# Redesigning a nanobody against subtilisin-chymotrypsin inhibitor-2A

The target is subtilisin-chymotrypsin inhibitor-2A from Aegilops tauschii: MSTGKTSWPELVGTQTNPGLVIINHDRPDLQIVLLQVGTTVSPPGYHAERVAVFFDEQTGLIAAVPAVG

The starting nanobody, numbered sequentially rather than by an antibody scheme, is: QVQLVESGGGLVQTGGSLRLSCAASGRTDSIKLMGWFRQAPGKEREFVSSIVNRGGITFYANSVKGRFTISRDNAKNTVYLQMNSLKAEDTAVYYCAADSSPLPVLNSAENYDYWGQGTQVTVSS

Co-folded model of the target and the binder:
């Protein structure tokens, strides 16, 4: 069972590359799924080993709360 | 069908630098993500770095962050790995990988569809 951080609401609206650094520093054990907001749906099911990061390629910003699942 | 060809490996002293290249050919319009993995003898293949085709997003394993830089030349369908401050533990076969799936996982080898032949990097003291 993971006891680490599972959600990064503070990253919404921040630049994606620095955001990924923060997530990886907080949770180096996670697989990172990087998705374009608006064109891709969340991965099916719940997976404790991965974090979904939605970004907007036009702005370069994280566009939804990154969360484990 | 995508083919990946790595180049630029070799023998270098601790503290030295190398630049790896990975040229992609074939049906490259479907590629969403490219990256580098490495495998030392007797060890599992390990994530090094990845770059997303759209948006310029890059990601690094903690063991190489600050020392390695991944970049892409879109006109040449080529990805580079600039490796600085090399250490003995960086010795490995380095593999280029590409992913065309709709669910790009930046740092998991099992989600990459295409792989190159590998190029040997040896760091000696």
């Amino acid at each position: 069972m993971s006891t680490g951080k599972t959600s990064w609401p503070e990253l919404v609206g921040t630049q994606t590359n620095p955001g990924l650094v923060i997530i990886n520093h907080d949770r180096p054990d996670l697989q990172i799924v990087l998705l374009q907001v608006g064109t891709t749906v969340s991965p099916p099911g719940y997976h404790a080993e991965r974090v979904a990061v939605f970004f907007d390629e036009q702005t370069g910003l994280i566009a939804a709360v990154p969360a484990v699942g | 069908q995508v083919q990946l060809v790595e180049s630029g490996g070799g023998l270098v002293q601790t503290g030295g630098s190398l630049r790896l290249s990975c040229a992609a050919s074939g049906r490259t319009d479907s590629i969403k993500l490219m990256g580098w993995f490495r495998q030392a003898p007797g060890k599992e293949r390990e994530f090094v770095s990845s770059i997303v085709n759209r948006g310029g997003i890059t990601f690094y394993a903690n063991s190489v962050k600050g020392r390695f830089t991944i970049s892409r030349d879109n006109a040449k369908n080529t990805v580079y790995l600039q490796m600085n401050s090399l250490k003995a533990e960086d010795t490995a076969v380095y593999y280029c990988a590409a992913d065309s799936s709709p669910l790009p996982v930046l740092n998991s080898a099992e989600n990459y569809d295409y792989w190159g032949q590998g190029t040997q990097v040896t760091v000696s003291s």

All structures and binding effects here are computed predictions, and none has been tested in the lab.

1. With V to N at position 52 and P to M at position 104, the nanobody is predicted to bind more tightly than the starting design. Position 104, in CDR3, keeps its backbone hydrogen bond with target L34, but methionine rests against L34 where proline lay against L35. In CDR2, position 52 trades a faint touch on target L34 for one on F55, and binder T58 gains another hydrogen bond to target N17. A flexible, greasy methionine plausibly suits this hydrophobic patch, though either change could be responsible. This becomes the working design.

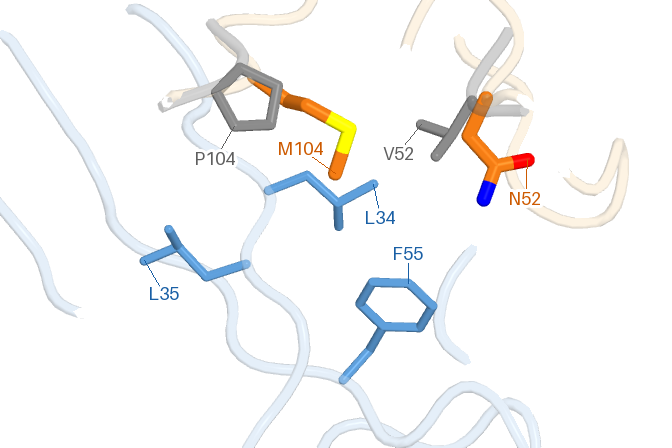
P to M at position 104 and V to N at position 52, with old side chains gray, new ones orange, and target L34, L35 and F55 blue. Throughout, dashed lines are the polar contacts of just the one model drawn; the text counts only contacts that most of the models share.

2. With I to A at position 57, F to I at position 59 and L to F at position 103, predicted binding comes out far weaker than for the working design. Beforehand, CDR2's I57 lies against target T16, L34 and F55, its neighbor F59 against target L20, N24 and I32, and CDR3's L103 against target V33, L35 and P43. The variant has no reliable placement, so its contacts are unknown. Shrinking two hydrophobic side chains may leave gaps, and enlarging the third may cause crowding. All three changes are dropped.

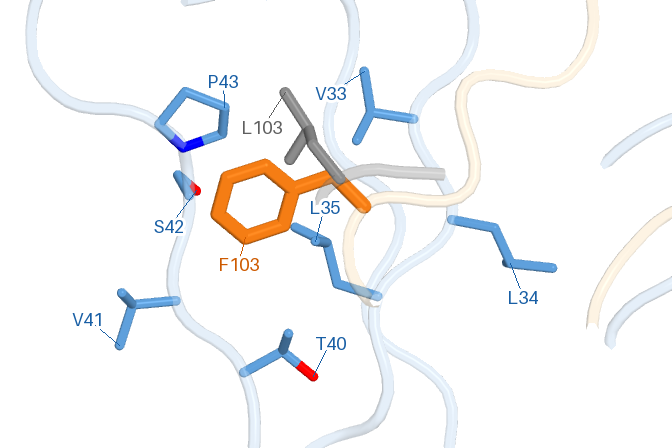
L to F at position 103, among target residues including V33, L35 and P43.

3. Once T to S at position 58 and V to S at position 105 are made, the modeled interaction is undermined. Binder S58 keeps the backbone hydrogen bond to target N17 but loses the additional one. Binder V105 rested on target Q31, whereas serine only grazes I32 and V33. New packing by binder M104 on target F55 and binder L106 on target L20 apparently fails to compensate. The working design stands.

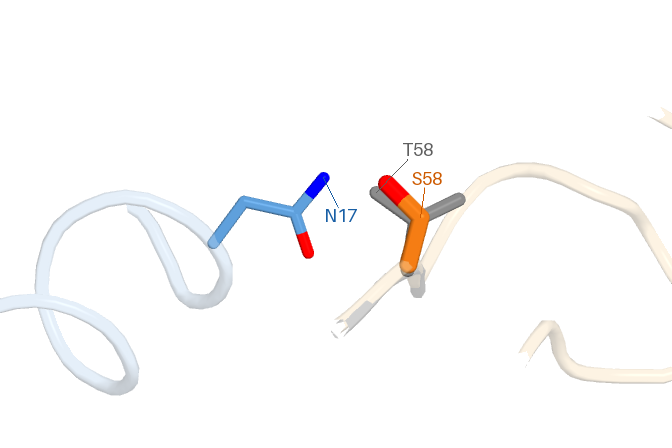
T to S at position 58, beside target N17.

4. Per the model, combining I to N at position 57, F to W at position 59 and N to D at position 107 probably lowers affinity sharply. No trustworthy bound arrangement emerges. In the working design, CDR3's N107 hydrogen-bonds to the backbone of target L30 and I32, and aspartate's side chain cannot donate such bonds. A polar group in place of binder I57 may also suit target L34 and F55 poorly. Nothing is carried forward.

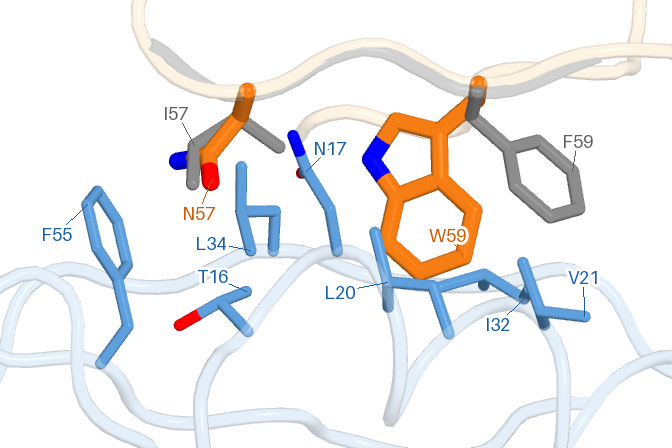
F to W at position 59 and I to N at position 57, laid onto the earlier design's pose near target T16, L20, I32, L34 and F55.

5. The next design tests N to Q at position 52, F to Y at position 59 and L to V at position 106, which together badly hurt predicted binding. Binder L106 normally nestles against target I32 and L34 while sharing a backbone hydrogen bond with I32. Valine may fall short of that surface, and tyrosine adds a hydroxyl near a largely hydrophobic patch. These are guesses, since the variant cannot be placed confidently, and it is set aside.

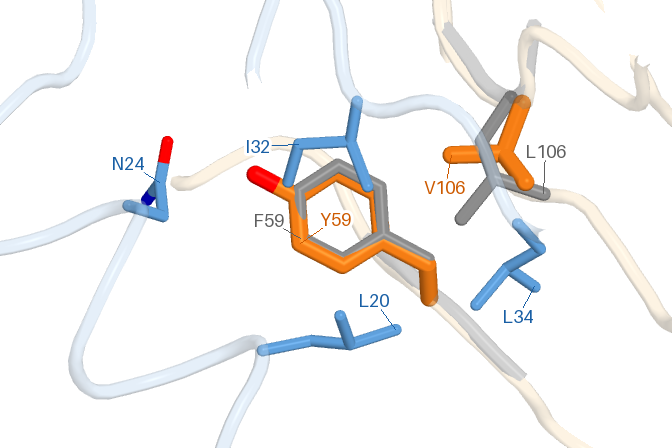
F to Y at position 59 and L to V at position 106, with target L20, N24, I32 and L34.

6. Following R to H at position 54 and F to D at position 59, computed binding is greatly reduced. CDR2's R54 forms a salt bridge with target E57, which the shorter, mostly neutral histidine is unlikely to reproduce. Aspartate would put a charge where an aromatic ring covered target L20 and I32. There is no dependable structure to show which matters more, and neither change stays.

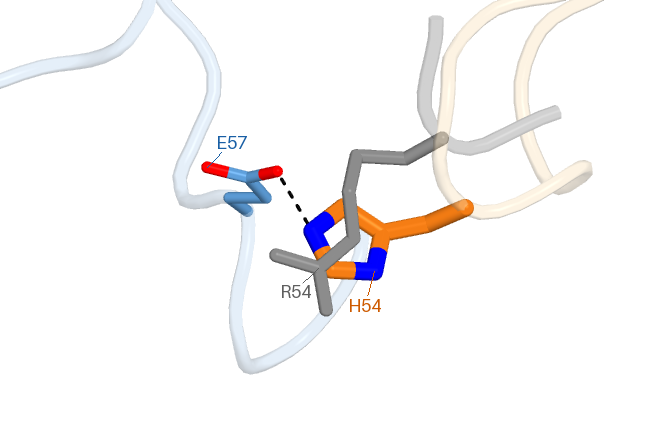
R to H at position 54, beside target E57.

7. With S to D at position 100, L to A at position 103 and S to A at position 108, the nanobody is expected to bind more tightly. Among these CDR3 positions, 100 has no lasting target contact either way, and 108 stays against target Q31. Binder A103 keeps target L35 but gives up packing on V33 and P43. Meanwhile, binder V105 shifts from target Q31 to V33, and binder E110 gains a hydrogen bond to target Q31. A smaller residue at 103 may let the loop settle better, although its effect is not isolated. All three changes join the working design.

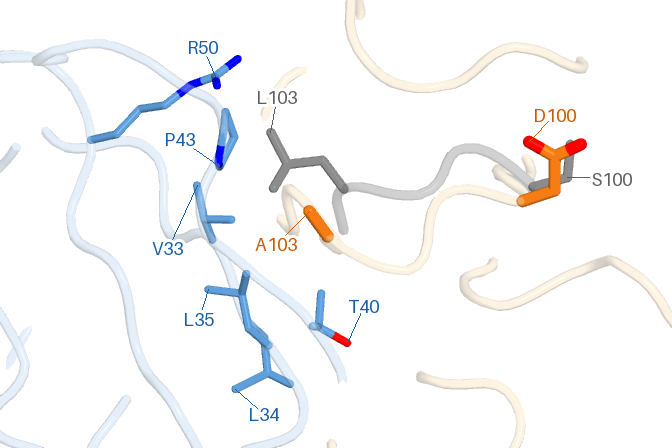
L to A at position 103 and S to D at position 100, with target residues including V33, L35, P43 and R50.

8. With T to I at position 58 and A to L at position 103, modeled binding comes out much weaker than for the working design. Binder I58 retains the backbone hydrogen bond to target N17, and the restored leucine again reaches target V33 and P43 as well as L35. Broader contact is evidently no guarantee of a better prediction. The result fits a preference for alanine at 103, but isoleucine at 58 could also be costly. Both are discarded.

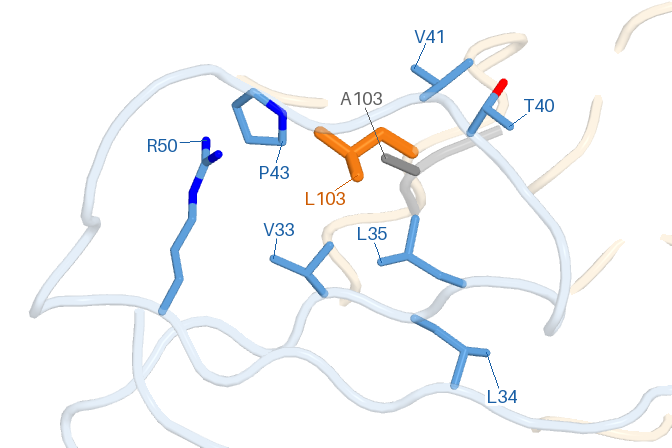
A to L at position 103, facing target residues including V33, L35 and P43.

9. Once G to N at position 56 and A to S at position 103 are made, the predicted interaction is weakened. Position 56, in CDR2, keeps its backbone hydrogen bond to target N17. Where alanine sat against target L35, serine merely brushes V33, L34, L35 and V41, while binder V105 regains target Q31. A hydroxyl may be a poor match for those nonpolar neighbors. The working design is unchanged.

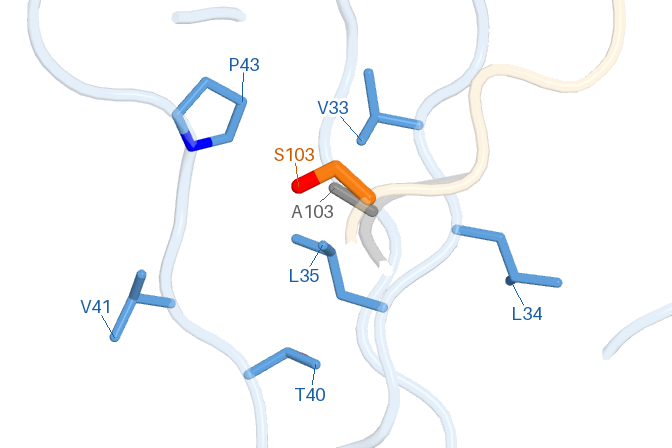
A to S at position 103, near target V33, L34, L35 and V41.

10. Per the model, pairing G to A at position 56 with L to I at position 106 probably lowers affinity a great deal. Binder A56 still bonds through its backbone to target N17, and binder I106 keeps both the backbone bond with target I32 and the packing on I32 and L34. Binder V105 again picks up target Q31. The contacts do not explain so large a loss, and the pair is dropped.

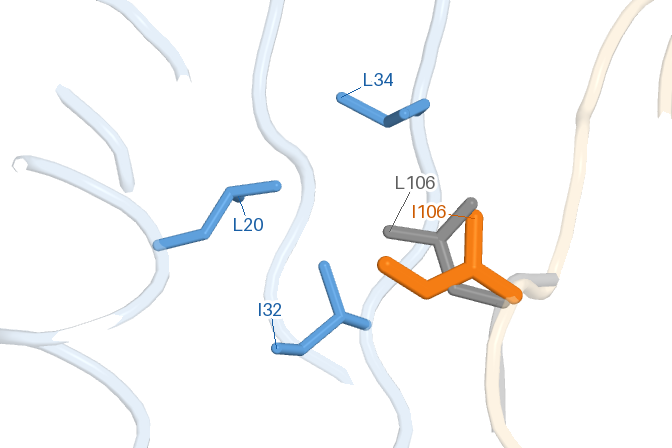
L to I at position 106, with target L20, I32 and L34.

11. Following K to T at position 32, G to T at position 56 and N to G at position 111, predicted binding is enhanced. Position 32, in CDR1, has no stable target contact before or after, and CDR3's position 111 loses only glancing contact with target Q31 and R50. Binder T56 keeps the backbone bond to target N17. The benefit may be indirect: binder L106 now reaches target L20 and binder N107 leans on target I32, though binder V105 leaves target V33. The working design takes all three changes.

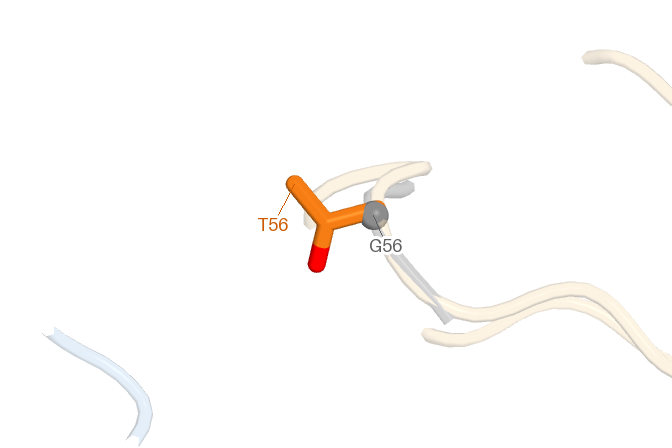
G to T at position 56, with no target residue close enough to draw.

12. The next design tests T to K at position 56, M to L at position 104 and L to E at position 106, which together severely hurt predicted binding. By now, binder M104 lies against target L34 and F55, and binder L106 against target L20, I32 and L34. Burying a charged glutamate among the latter is a likely problem, but the variant's placement is too uncertain to confirm it. None of the changes is kept.

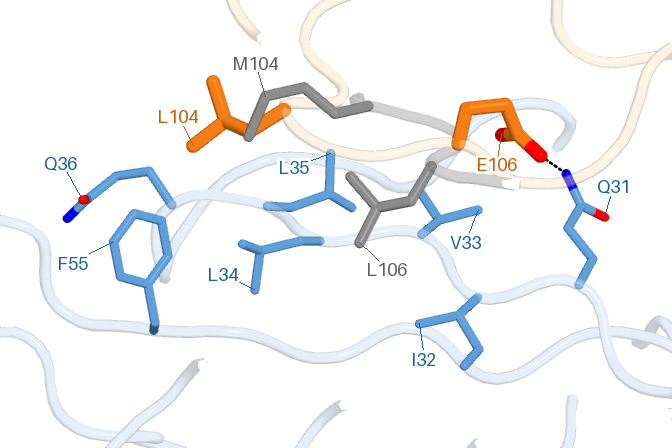
M to L at position 104 and L to E at position 106, along target Q31 to Q36 and F55.

13. With T to N at position 56 and N to Q at position 107, the nanobody is predicted to bind more loosely. Both positions keep their contacts, including the hydrogen bonds from 107 to the backbone of target L30 and I32. Elsewhere, binder R54 loses its salt bridge with target E57. That may reflect a shift in CDR2, without necessarily being the cause of the decline. The working design stays.

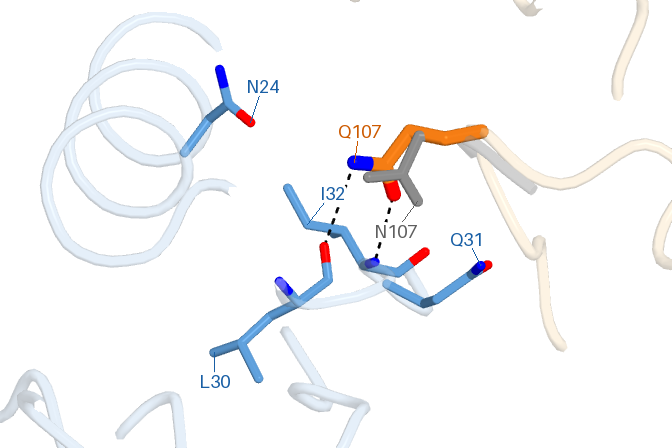
N to Q at position 107, with target N24, L30, Q31 and I32.

14. With F to W at position 59 and E to Y at position 110, computed binding comes out far weaker than for the working design. Tryptophan adds target V21 to phenylalanine's contacts, and tyrosine, in CDR3, packs against target Q31 while still hydrogen-bonding to it. However, binder T56 loses its bond to target N17, and binder L106 loses target L20. The larger rings may push their neighbors out of place. Neither is retained.

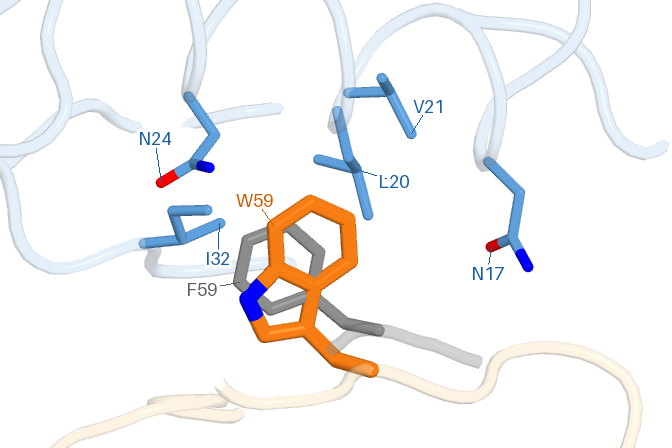
F to W at position 59, with target N17, L20, V21, N24 and I32.

15. Once I to Y at position 57, M to I at position 104 and N to W at position 107 are made, the modeled interaction is heavily undermined. No convincing complex is found. Binder I57 and M104 share target L34 and F55, so reshaping both could spoil their joint fit. Tryptophan also lacks the small amide with which binder N107 engages the target backbone. The changes are left behind.

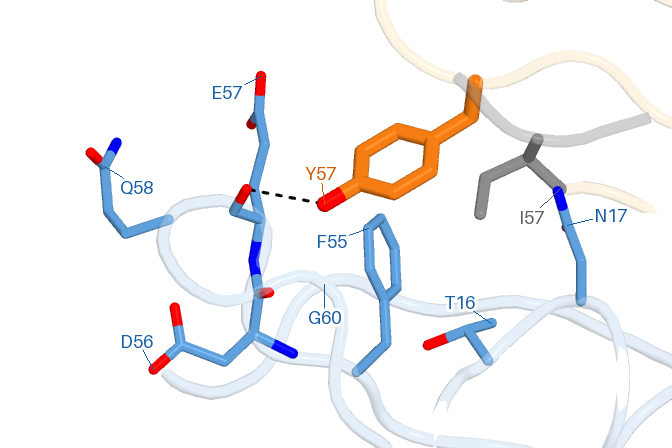
I to Y at position 57, near target residues including T16, N17 and F55.

16. Per the model, L to S at position 106 together with N to W at position 107 probably cuts affinity steeply. The binding geometry is again uncertain. Serine would leave target L20, I32 and L34 without their leucine partner, while bulky tryptophan could disrupt the hydrogen bonds next door. The working design keeps L106 and N107.

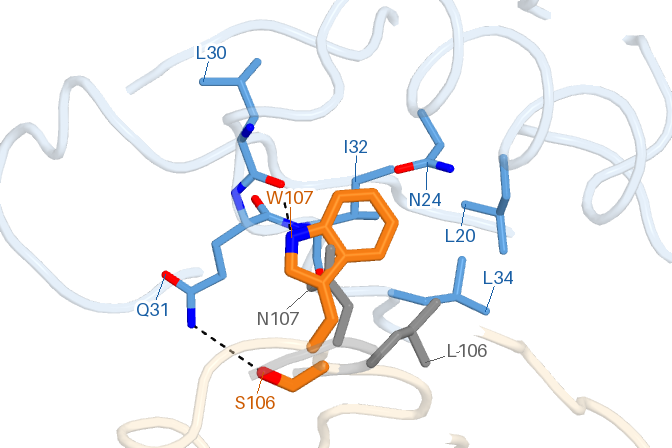
N to W at position 107 and L to S at position 106, near target L20, L30, Q31, I32 and L34.

17. Following R to I at position 54 and T to V at position 58, predicted binding is essentially unaltered. Binder I54 still rests against target E57, without the salt bridge, and binder V58 keeps the backbone bond to target N17. This suggests that neither the charge at 54 nor the hydroxyl at 58 is essential here, unless the changes offset each other. With no clear gain, the working design remains.

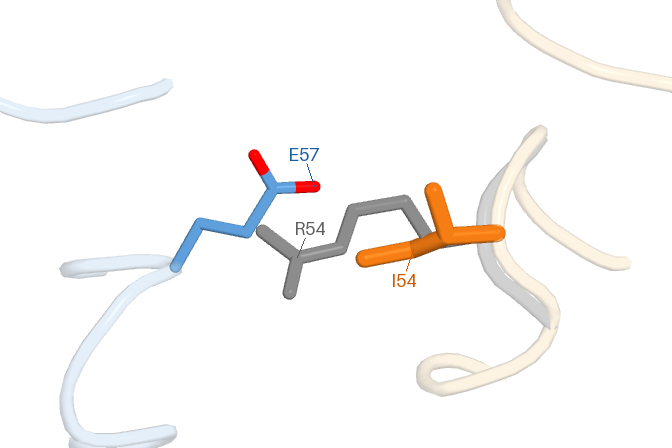
R to I at position 54, beside target E57.

The best overall is design 11, which includes the changes from designs 1 and 7. It is predicted to bind far better than the starting nanobody, with a confidently modeled interface.

Its sequence is: QVQLVESGGGLVQTGGSLRLSCAASGRTDSITLMGWFRQAPGKEREFVSSINNRGTITFYANSVKGRFTISRDNAKNTVYLQMNSLKAEDTAVYYCAADDSPAMVLNAAEGYDYWGQGTQVTVSS

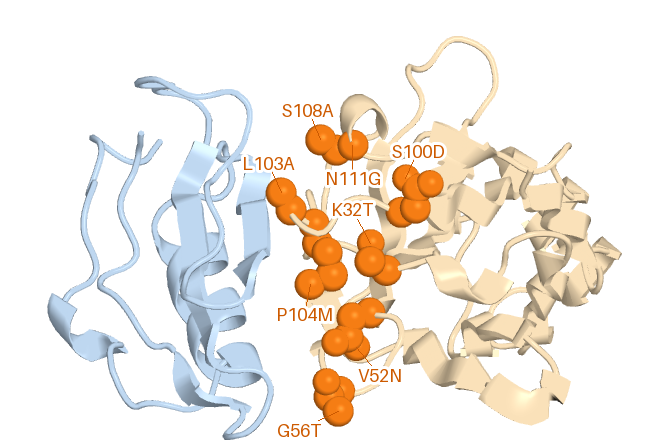
The whole final complex, with the target pale blue, the binder pale orange and side chains that differ from the start as orange spheres.

The predictions favor a binder that hydrogen-bonds along the target's strand from Q31 to L35 and covers the hydrophobic surface between it and the neighboring helix. In CDR3, M104 and L106 do both jobs, pairing with the backbone of target L34 and I32 while supplying nonpolar side chains. Binder N107 adds a short amide that bonds to the target backbone. Small, nonpolar alanine appears to suit position 103, and binder A108 and E110 meet target Q31.

In CDR2, the favored residues are an aliphatic I57 against target T16, L34 and F55, and a plain aromatic F59 against target L20, N24 and I32. Binder T56 and T58 hold target N17 through backbone bonds, and the framework's N62 hydrogen-bonds to target N24. The salt bridge from binder R54 looks negotiable.

The predictions argue against polar or charged replacements at binder positions 57, 59 and 106, and against extra bulk at 59, 103 and 107. Even conservative changes at 59, 106 and 107 appear only in designs with weaker predicted binding. Because every design combines changes, these preferences are inferences, but they point toward preserving the shapes of I57, F59, L106 and N107 and tuning the loop residues around them.